# An antibody Fv against a clostridial HPr domain

The surface this antibody covered in the models centred on a loop carrying a proline, a phenylalanine and an alanine, with acidic helices to either side. It belonged to our target, an HPr domain-containing protein from Clostridia.

Target sequence: MTVRKVQFESMDEVNRFLDVTEHFPFAVDLKRGSRTVNGKSILGVASIGLGREMDFCAHVPELAPEITSSLGFCMR

Starting Fv: VH: QVQLVESGGGVVQPGRSLRLSCAASGFTFSSFRMHWVRQAPGKGLEWVAVILVDPRLKYYADSVKGRFTISRDNSKNTLYLQMNSLRAEDTAVYYCARGEFVKRHRTHKMDIWGQGTMVTVSS VL: DIQMTQSPSTLSASVGDRVTITCRASQSIDTSLAWYQQKPGKAPKLLIYKASILQSGVPLRFSGSGSGTEFTLTISSLQPDDFATYYCQQSYDYYTFGQGTKVEIK

A model of the two together, with the target as the first chain:
């Protein structure tokens, strides 16, 4: 599992994130406190809220460099 | 007219290698992720590998990691599976399957399948 | 790994019967589930994706429902063409097929 910090500043950033994650074959979770949502679901991601740091949890040993680059805008 | 045709199956001894091909026609091959799925005789379906629209992004079932390599040549509309260090448990019909279109929501459906090519690994 | 368990393993039915097949996931997969039909010597055919969305060209007598861990495929009035093996497949975390359900003529 790969864990990174992410944060979204706008719904445009949420949509860009989903454009990347919706195509992953592995599961992605977003966690903030005790709350866990599906990182490939617009309803899940939107419900977390903007401007708050959260854990991006990908069910893969490491992210491909192409993926890390594509998500750079929201990585903290 | 949408069609997938597998080839390259055969009978091989354990430890040997085999390369499967899947020829695609009737659709924009480069815009779809592609899968290999296998079915041992008399058994159910087992997912093997996927290659995304970005051909650098490849993922495998644990049972084949390190031994199999999926690849694609978009200029030839062809998907490949390089199978090394073959084992008896790799004996199956191997299907290629078309995955989701690059601009679709996360459906992960496999909507077009080839007829399969048989791989037999026996001593 | 997410395990998918289908029930029943085999089901006998007559033309015209309502048939229900269940698929249970070892953890929540939201609606990331597809159903396939396979006849002997043939490739699988997609019927349902996202748990309940009918693939284009599939007869309306097929329907799917469920979310989370329990899913059903229903054939409202079984036809001769429907005698086959049915597989569910999760796509939440990689891809896992159920073991299959064979629908046989009674």
């Amino acid at each position: 599992m790969t864990v990174r910090k992410v944060q979204f500043e706008s719904m445009d950033e949420v949509n860009r994130f989903l454009d990347v994650t919706e195509h992953f074959p592995f599961a992605v979770d977003l966690k903030r406190g005790s709350r866990t949502v599906n990182g490939k679901s617009i309803l899940g991601v939107a419900s977390i809220g903007l401007g708050r740091e959260m854990d991006f949890c990908a069910h893969v040993p490491e992210l491909a460099p192409e993926i890390t680059s594509s998500l750079g805008f929201c990585m903290r | 007219q949408v069609q997938l045709v597998e080839s390259g199956g055969g009978v091989v001894q354990p430890g040997r290698s085999l390369r499967l091909s899947c020829a695609a026609s009737g659709f924009t091959f480069s815009s779809f992720r592609m899968h290999w799925v296998r079915q041992a005789p008399g058994k159910g379906l087992e997912w093997v590998a996927v290659i995304l629209v970005d051909p650098r992004l490849k993922y495998y079932a644990d049972s084949v990691k390190g031994r199999f390599t999926i690849s694609r040549d978009n200029s030839k509309n062809t998907l490949y599976l390089q199978m090394n260090s073959l084992r008896a448990e790799d004996t199956a019909v191997y299907y290629c399957a078309r995955g989701e279109f690059v601009k679709r929501h996360r459906t992960h459906k496999m909507d077009i399948w080839g007829q399969g090519t048989m791989v037999t690994v026996s001593s | 790994d997410i395990q998918m368990t289908q029930s029943p393993s085999t089901l006998s039915a007559s033309v015209g019967d309502r048939v229900t097949i269940t698929c249970r996931a070892s953890q929540s997969i939201d609606t990331s589930l597809a159903w396939y039909q396979q006849k002997p010597g043939k490739a699988p055919k997609l019927l349902i994706y996202k748990a309940s969305i009918l693939q284009s060209g599939v007869p309306l007598r097929f329907s799917g429902s469920g979310s989370g861990t329990e899913f059903t495929l229903t054939i409202s009035s079984l036809q001769p063409d429907d005698f086959a093996t049915y597989y569910c497949q999760q796509s939440y975390d990689y891809y896992t097929f159920g073991q299959g359900t064979k629908v046989e003529i009674k």

All the structures and binding effects you will meet here were computed, and none was measured. H: and L: mark the antibody's heavy and light chains, each numbered sequentially, and residues without a prefix are the target's. A script chose the changes, making each candidate from the best design so far, the template, against which it was then compared.

## L:D93→A

When introduced, L:D93→A was predicted to impair binding severely. This CDR-L3 aspartate had hydrogen-bonded to H59 and the backbone of A27, and rested against both. Alanine's methyl could supply neither bond, which may explain why no reliable pose emerged.

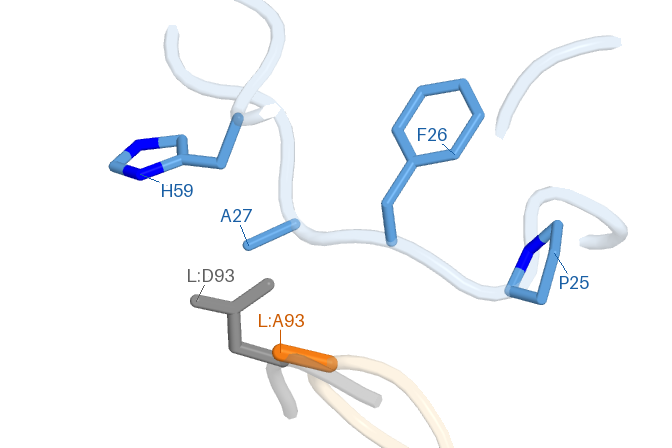
L:D93→A near P25, F26, A27 and H59, with the old side chain gray, the new one orange and target residues blue. Dashes in these pictures mark polar contacts in a single prediction; the description keeps to bonds found in a majority of the models.

## L:Y94→L

Next door, L:Y94→L was classed as affinity-lowering in the prediction. Leucine kept tyrosine's backbone hydrogen bond to P25 and its packing on P25 and F26, while H:L52 gained contact with P25. The contacts alone did not explain the loss; perhaps a flat ring fitted better.

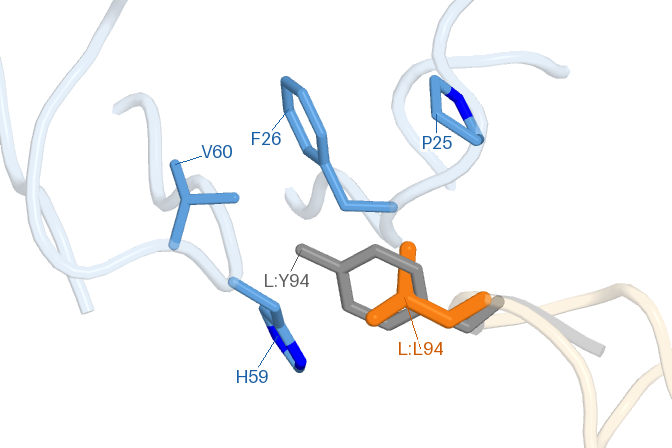
L:Y94→L beside P25, F26, H59 and V60.

## H:L57→V

Where H:L57→V was made, predicted affinity plunged. This CDR-H2 leucine had leaned on I67, and with valine the complex could not be placed confidently. A shorter side chain, branched next to the backbone, may have reached poorly or disturbed the loop.

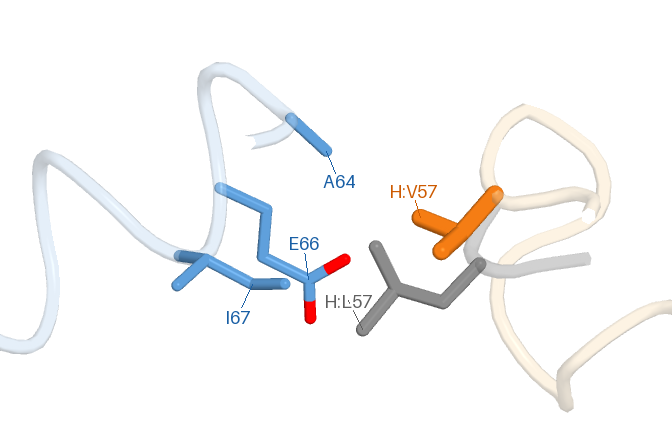
H:L57→V near A64, E66 and I67.

## H:S31→K

H:S31→K probably left the binder holding on more tightly, the models said, and it became the template. Neither residue at this CDR-H1 position touched the target steadily, although H:R106 gained a hydrogen bond to the backbone of K40. Extra positive charge may have suited the acidic surface from a distance.

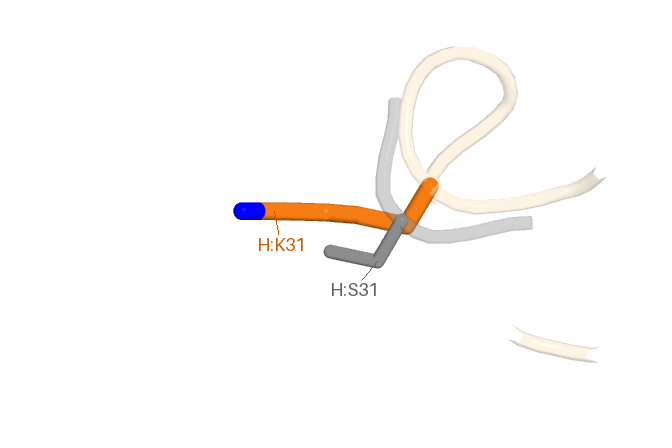
H:S31→K, with no target residue near enough to draw.

## H:L52→V

We evaluated H:L52→V, and predicted binding was far weaker than the template's. The CDR-H2 leucine had only grazed H23 and P25; valine grazed H23 alone. So small a difference hardly explained the drop, and leucine may also have supported the surrounding loops.

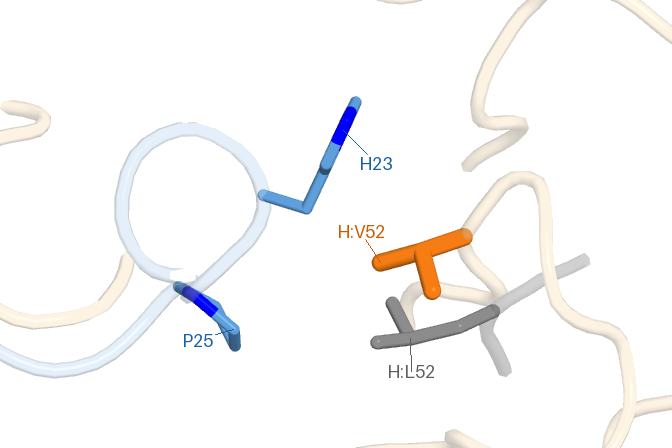
H:L52→V beside H23 and P25.

## L:Y95→R

A pass on L:Y95→R suggested a heavy cost to modelled binding. The CDR-L3 tyrosine had lain against P25, and arginine yielded no trustworthy pose. Aromatic faces pair well with proline rings, and a flexible, charged side chain was presumably a poor substitute.

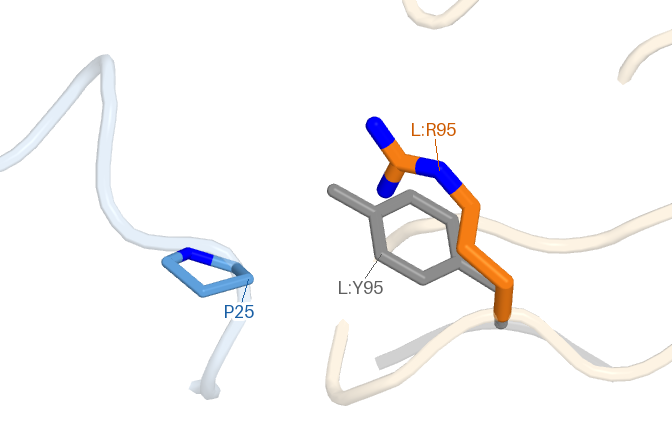
L:Y95→R beside P25, with the variant overlaid on the earlier design's pose.

## L:Y94→W

Introducing L:Y94→W impaired predicted binding. In this template, the tyrosine also hydrogen-bonded to the backbone of H59. Tryptophan kept all its contacts and reached V60, but H:E100 lost a hydrogen bond to H23, and L:Y92 left A27. The larger ring may have nudged its neighbours out of place.

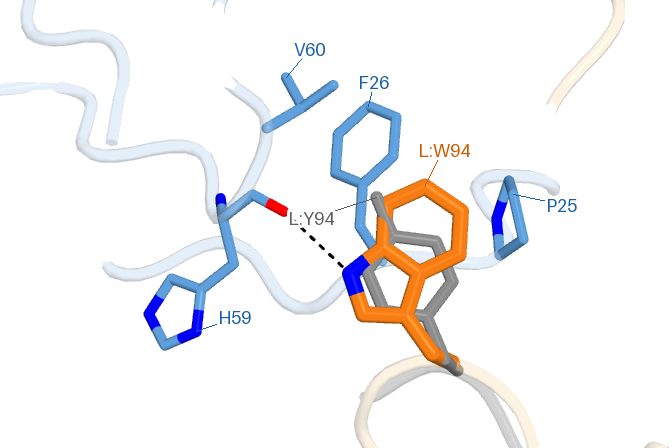
L:Y94→W beside P25, F26, H59 and V60.

## L:Y94→T

L:Y94→T came out as strongly affinity-lowering in the models, with no dependable pose. Small, polar threonine probably could not cover P25 and F26 as tyrosine had, even though its backbone offered the same bonding groups.

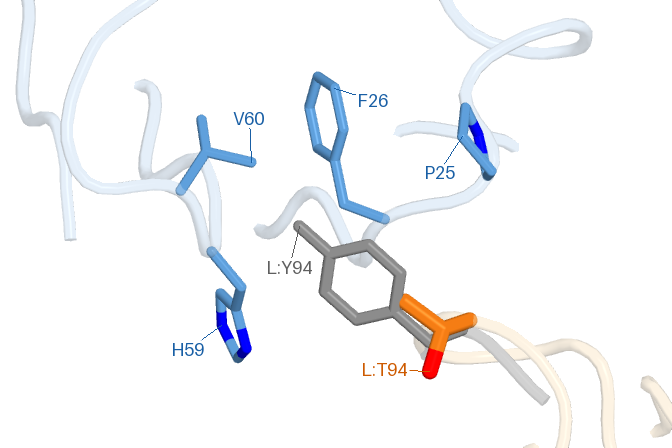
L:Y94→T near P25, F26, H59 and V60.

## L:Y94→F

With L:Y94→F, predicted affinity climbed, and we had a new template. Phenylalanine kept the P25 backbone bond and the packing on P25 and F26, and added V60. The bond to H59 disappeared, as did the H:E100 bond to H23 and the packing of H:R106 on K40.

Taken together, the substitutions here suggested a nonpolar site sized for a six-membered ring. Reaching V60 was not enough, since tryptophan had done that too.

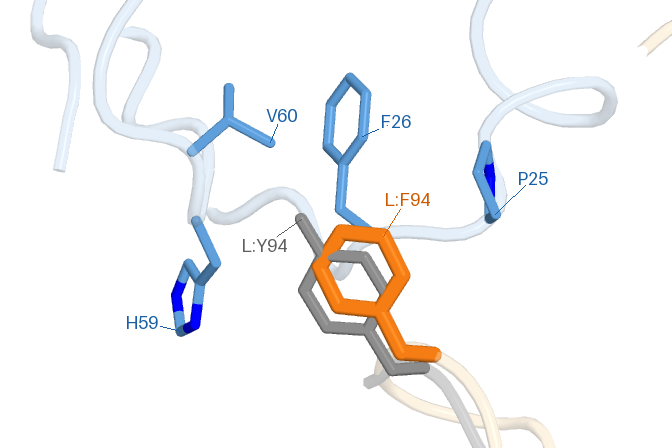
L:Y94→F beside P25, F26, H59 and V60.

## H:G99→A

By the calculations, H:G99→A probably tightened binding, and it too was carried forward. Neither residue made steady target contact, but the interface shifted. H:F101 settled against E22 and H23, H:V50 left P25, H:L57 left I67, and H:D54 approached the like-charged E66. Alanine restricts the backbone more than glycine, so it may have steadied CDR-H3 in a useful shape.

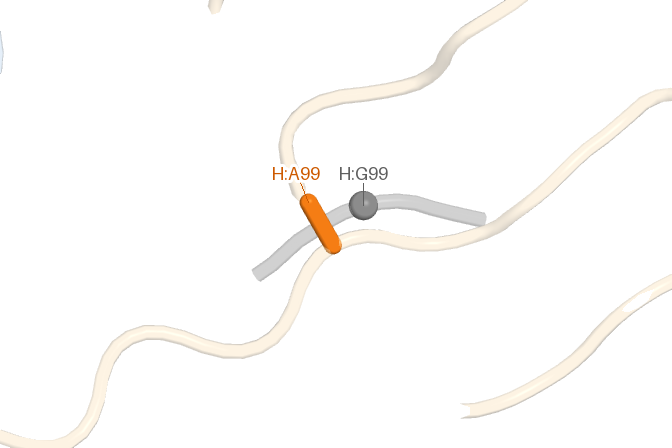
H:G99→A, with no target residue within drawing range.

## L:Y92→F

On evaluation, L:Y92→F was predicted to bind about as strongly as the template, which stayed in place. Both rings sat against A27 and N38 from CDR-L3. The tyrosine's original hydrogen bond to D29 had already gone, so its hydroxyl apparently had little to contribute.

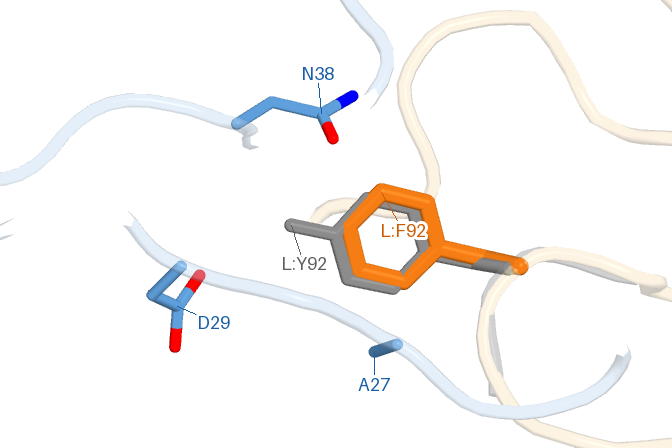
L:Y92→F near A27, D29 and N38.

## H:R56→K

H:R56→K seemed neutral for modelled binding and was not adopted. Lysine still packed against E66 from CDR-H2, but lacked arginine's salt bridge. That particular pairing apparently added little, though both residues kept a positive charge beside the glutamate.

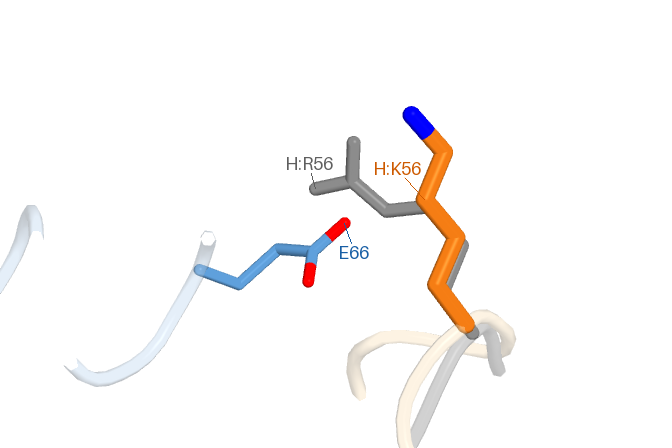
H:R56→K beside E66.

## L:Y95→V

Once introduced, L:Y95→V impaired computed binding. Valine lost tyrosine's hold on P25 and made no lasting target contact, and new packing by H:L52 on P25 did not compensate. As with arginine, the missing aromatic face was a plausible cause.

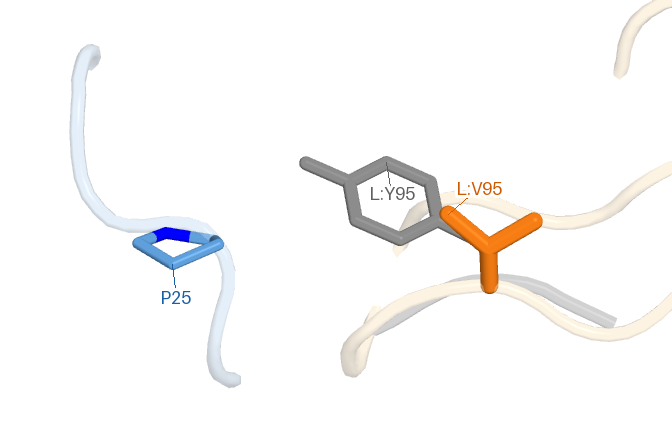
L:Y95→V near P25.

## H:Y59→L

The prediction marked H:Y59→L as sharply affinity-lowering. This CDR-H2 tyrosine had spanned P25 and F26, whereas leucine met only P25, and L:F94 lost P25 and V60. H:V50 and H:L52 gained contact with P25, and L:D93 bonded to H59, but that was not enough. The tyrosine may have helped organize the aromatic cluster across both chains.

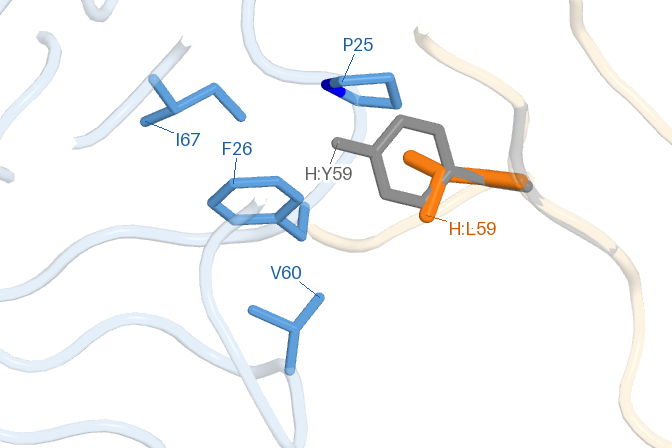
H:Y59→L near P25, F26, V60 and I67.

## H:F101→Y

Where H:F101→Y was made, predicted affinity was preserved, and the template stood. In CDR-H3, tyrosine retained the packing on E22 and H23 and added a hydrogen bond to E22. Such a bond can simply replace one to water, for little net gain.

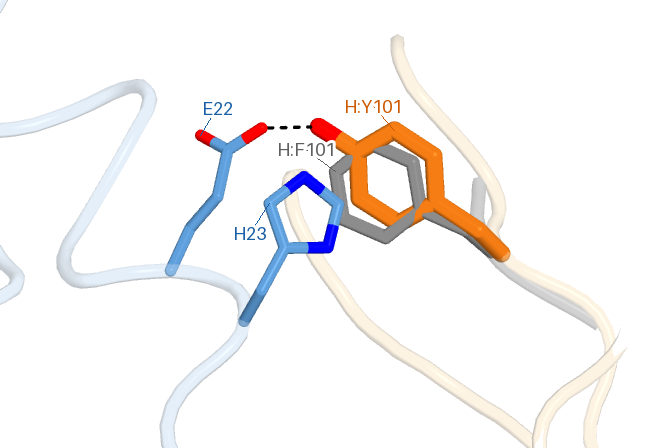
H:F101→Y beside E22 and H23.

## H:D54→S

H:D54→S probably left modelled binding about as tight, so we kept the aspartate. Serine replaced a close approach of like charges with a hydrogen bond from CDR-H2 to E66, while H:R56 stopped packing on E66. These effects may have cancelled, or both may have been small.

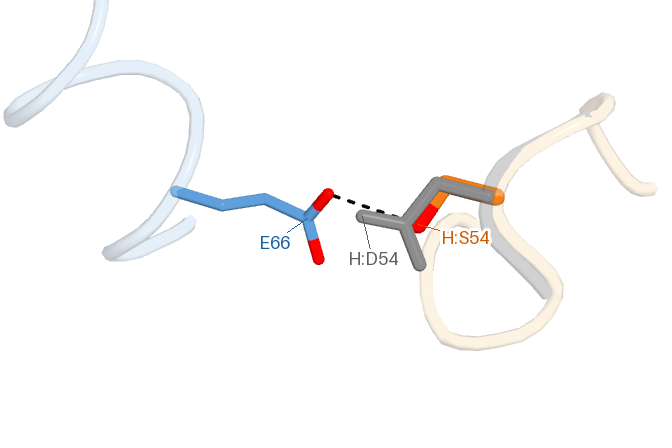
H:D54→S beside E66.

## H:F101→L

When we evaluated H:F101→L, predicted binding roughly matched the template's, and the change was set aside. Leucine kept E22 but lost H23. New packing by H:V50 on P25, H:K103 on E22 and H:R106 on L18 may have made up the difference.

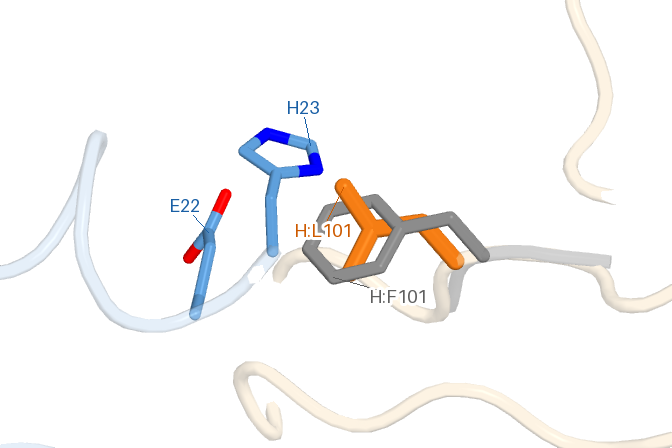
H:F101→L near E22 and H23.

## H:F101→N

A look at H:F101→N suggested little effect on computed binding, leaving the template unchanged. Asparagine traded the ring's packing for a hydrogen bond to E22. H:V50 met P25, and H:R106 packed on L18 and bonded to its backbone. With aromatic, aliphatic and polar residues all tolerated, this position appeared adaptable.

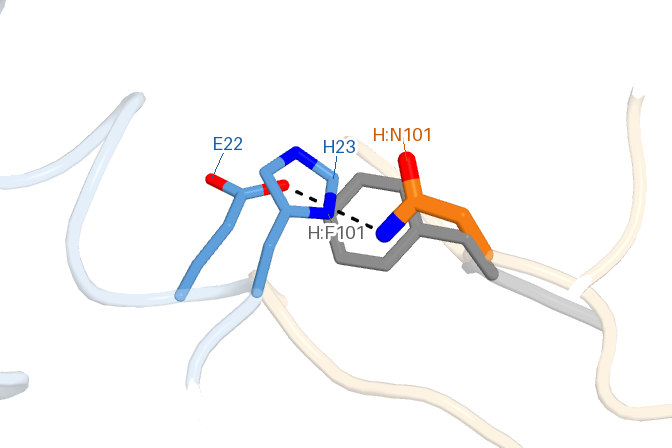
H:F101→N near E22 and H23.

## The resulting design

The best design carried H:S31→K, L:Y94→F and H:G99→A. It had a confidently modelled interface and was predicted to bind far better than the starting Fv.

Final Fv: VH: QVQLVESGGGVVQPGRSLRLSCAASGFTFSKFRMHWVRQAPGKGLEWVAVILVDPRLKYYADSVKGRFTISRDNSKNTLYLQMNSLRAEDTAVYYCARAEFVKRHRTHKMDIWGQGTMVTVSS VL: DIQMTQSPSTLSASVGDRVTITCRASQSIDTSLAWYQQKPGKAPKLLIYKASILQSGVPLRFSGSGSGTEFTLTISSLQPDDFATYYCQQSYDFYTFGQGTKVEIK

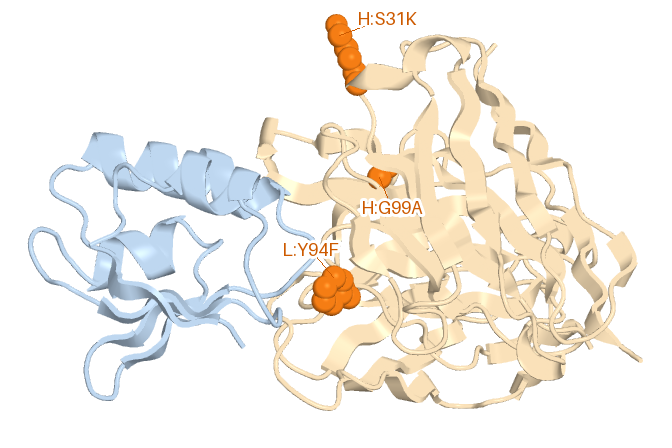
The whole final complex, with the target pale blue, the binder pale orange and side chains differing from the start as orange spheres.

## What this target wanted from a binder

Above all, the predictions favored aromatic rings around P25 and F26: tyrosines at H:Y59 and L:Y95, and phenylalanine at L:F94, whose backbone also bonded to P25. Beside them, they favored the hydrogen-bonding aspartate L:D93 at A27, while either tyrosine or phenylalanine served at L:Y92.

Along the acidic helix, H:K103 and H:R106 formed salt bridges with D19 and E22, while H:R33 and H:H108 hydrogen-bonded to H23. L:D30 bonded to N38 on the far side. None of these residues was varied, so their individual worth remained unknown. Without steady contact, lysine H:K31 and alanine H:A99 were also favored.

The models argued against replacing the central rings with non-aromatic residues, enlarging L:F94 to tryptophan, trimming L:D93 to alanine, or shortening H:L52 or H:L57 to valine. They allowed more freedom at H:D54, H:R56 and H:F101, where swapping polar contacts made little predicted difference.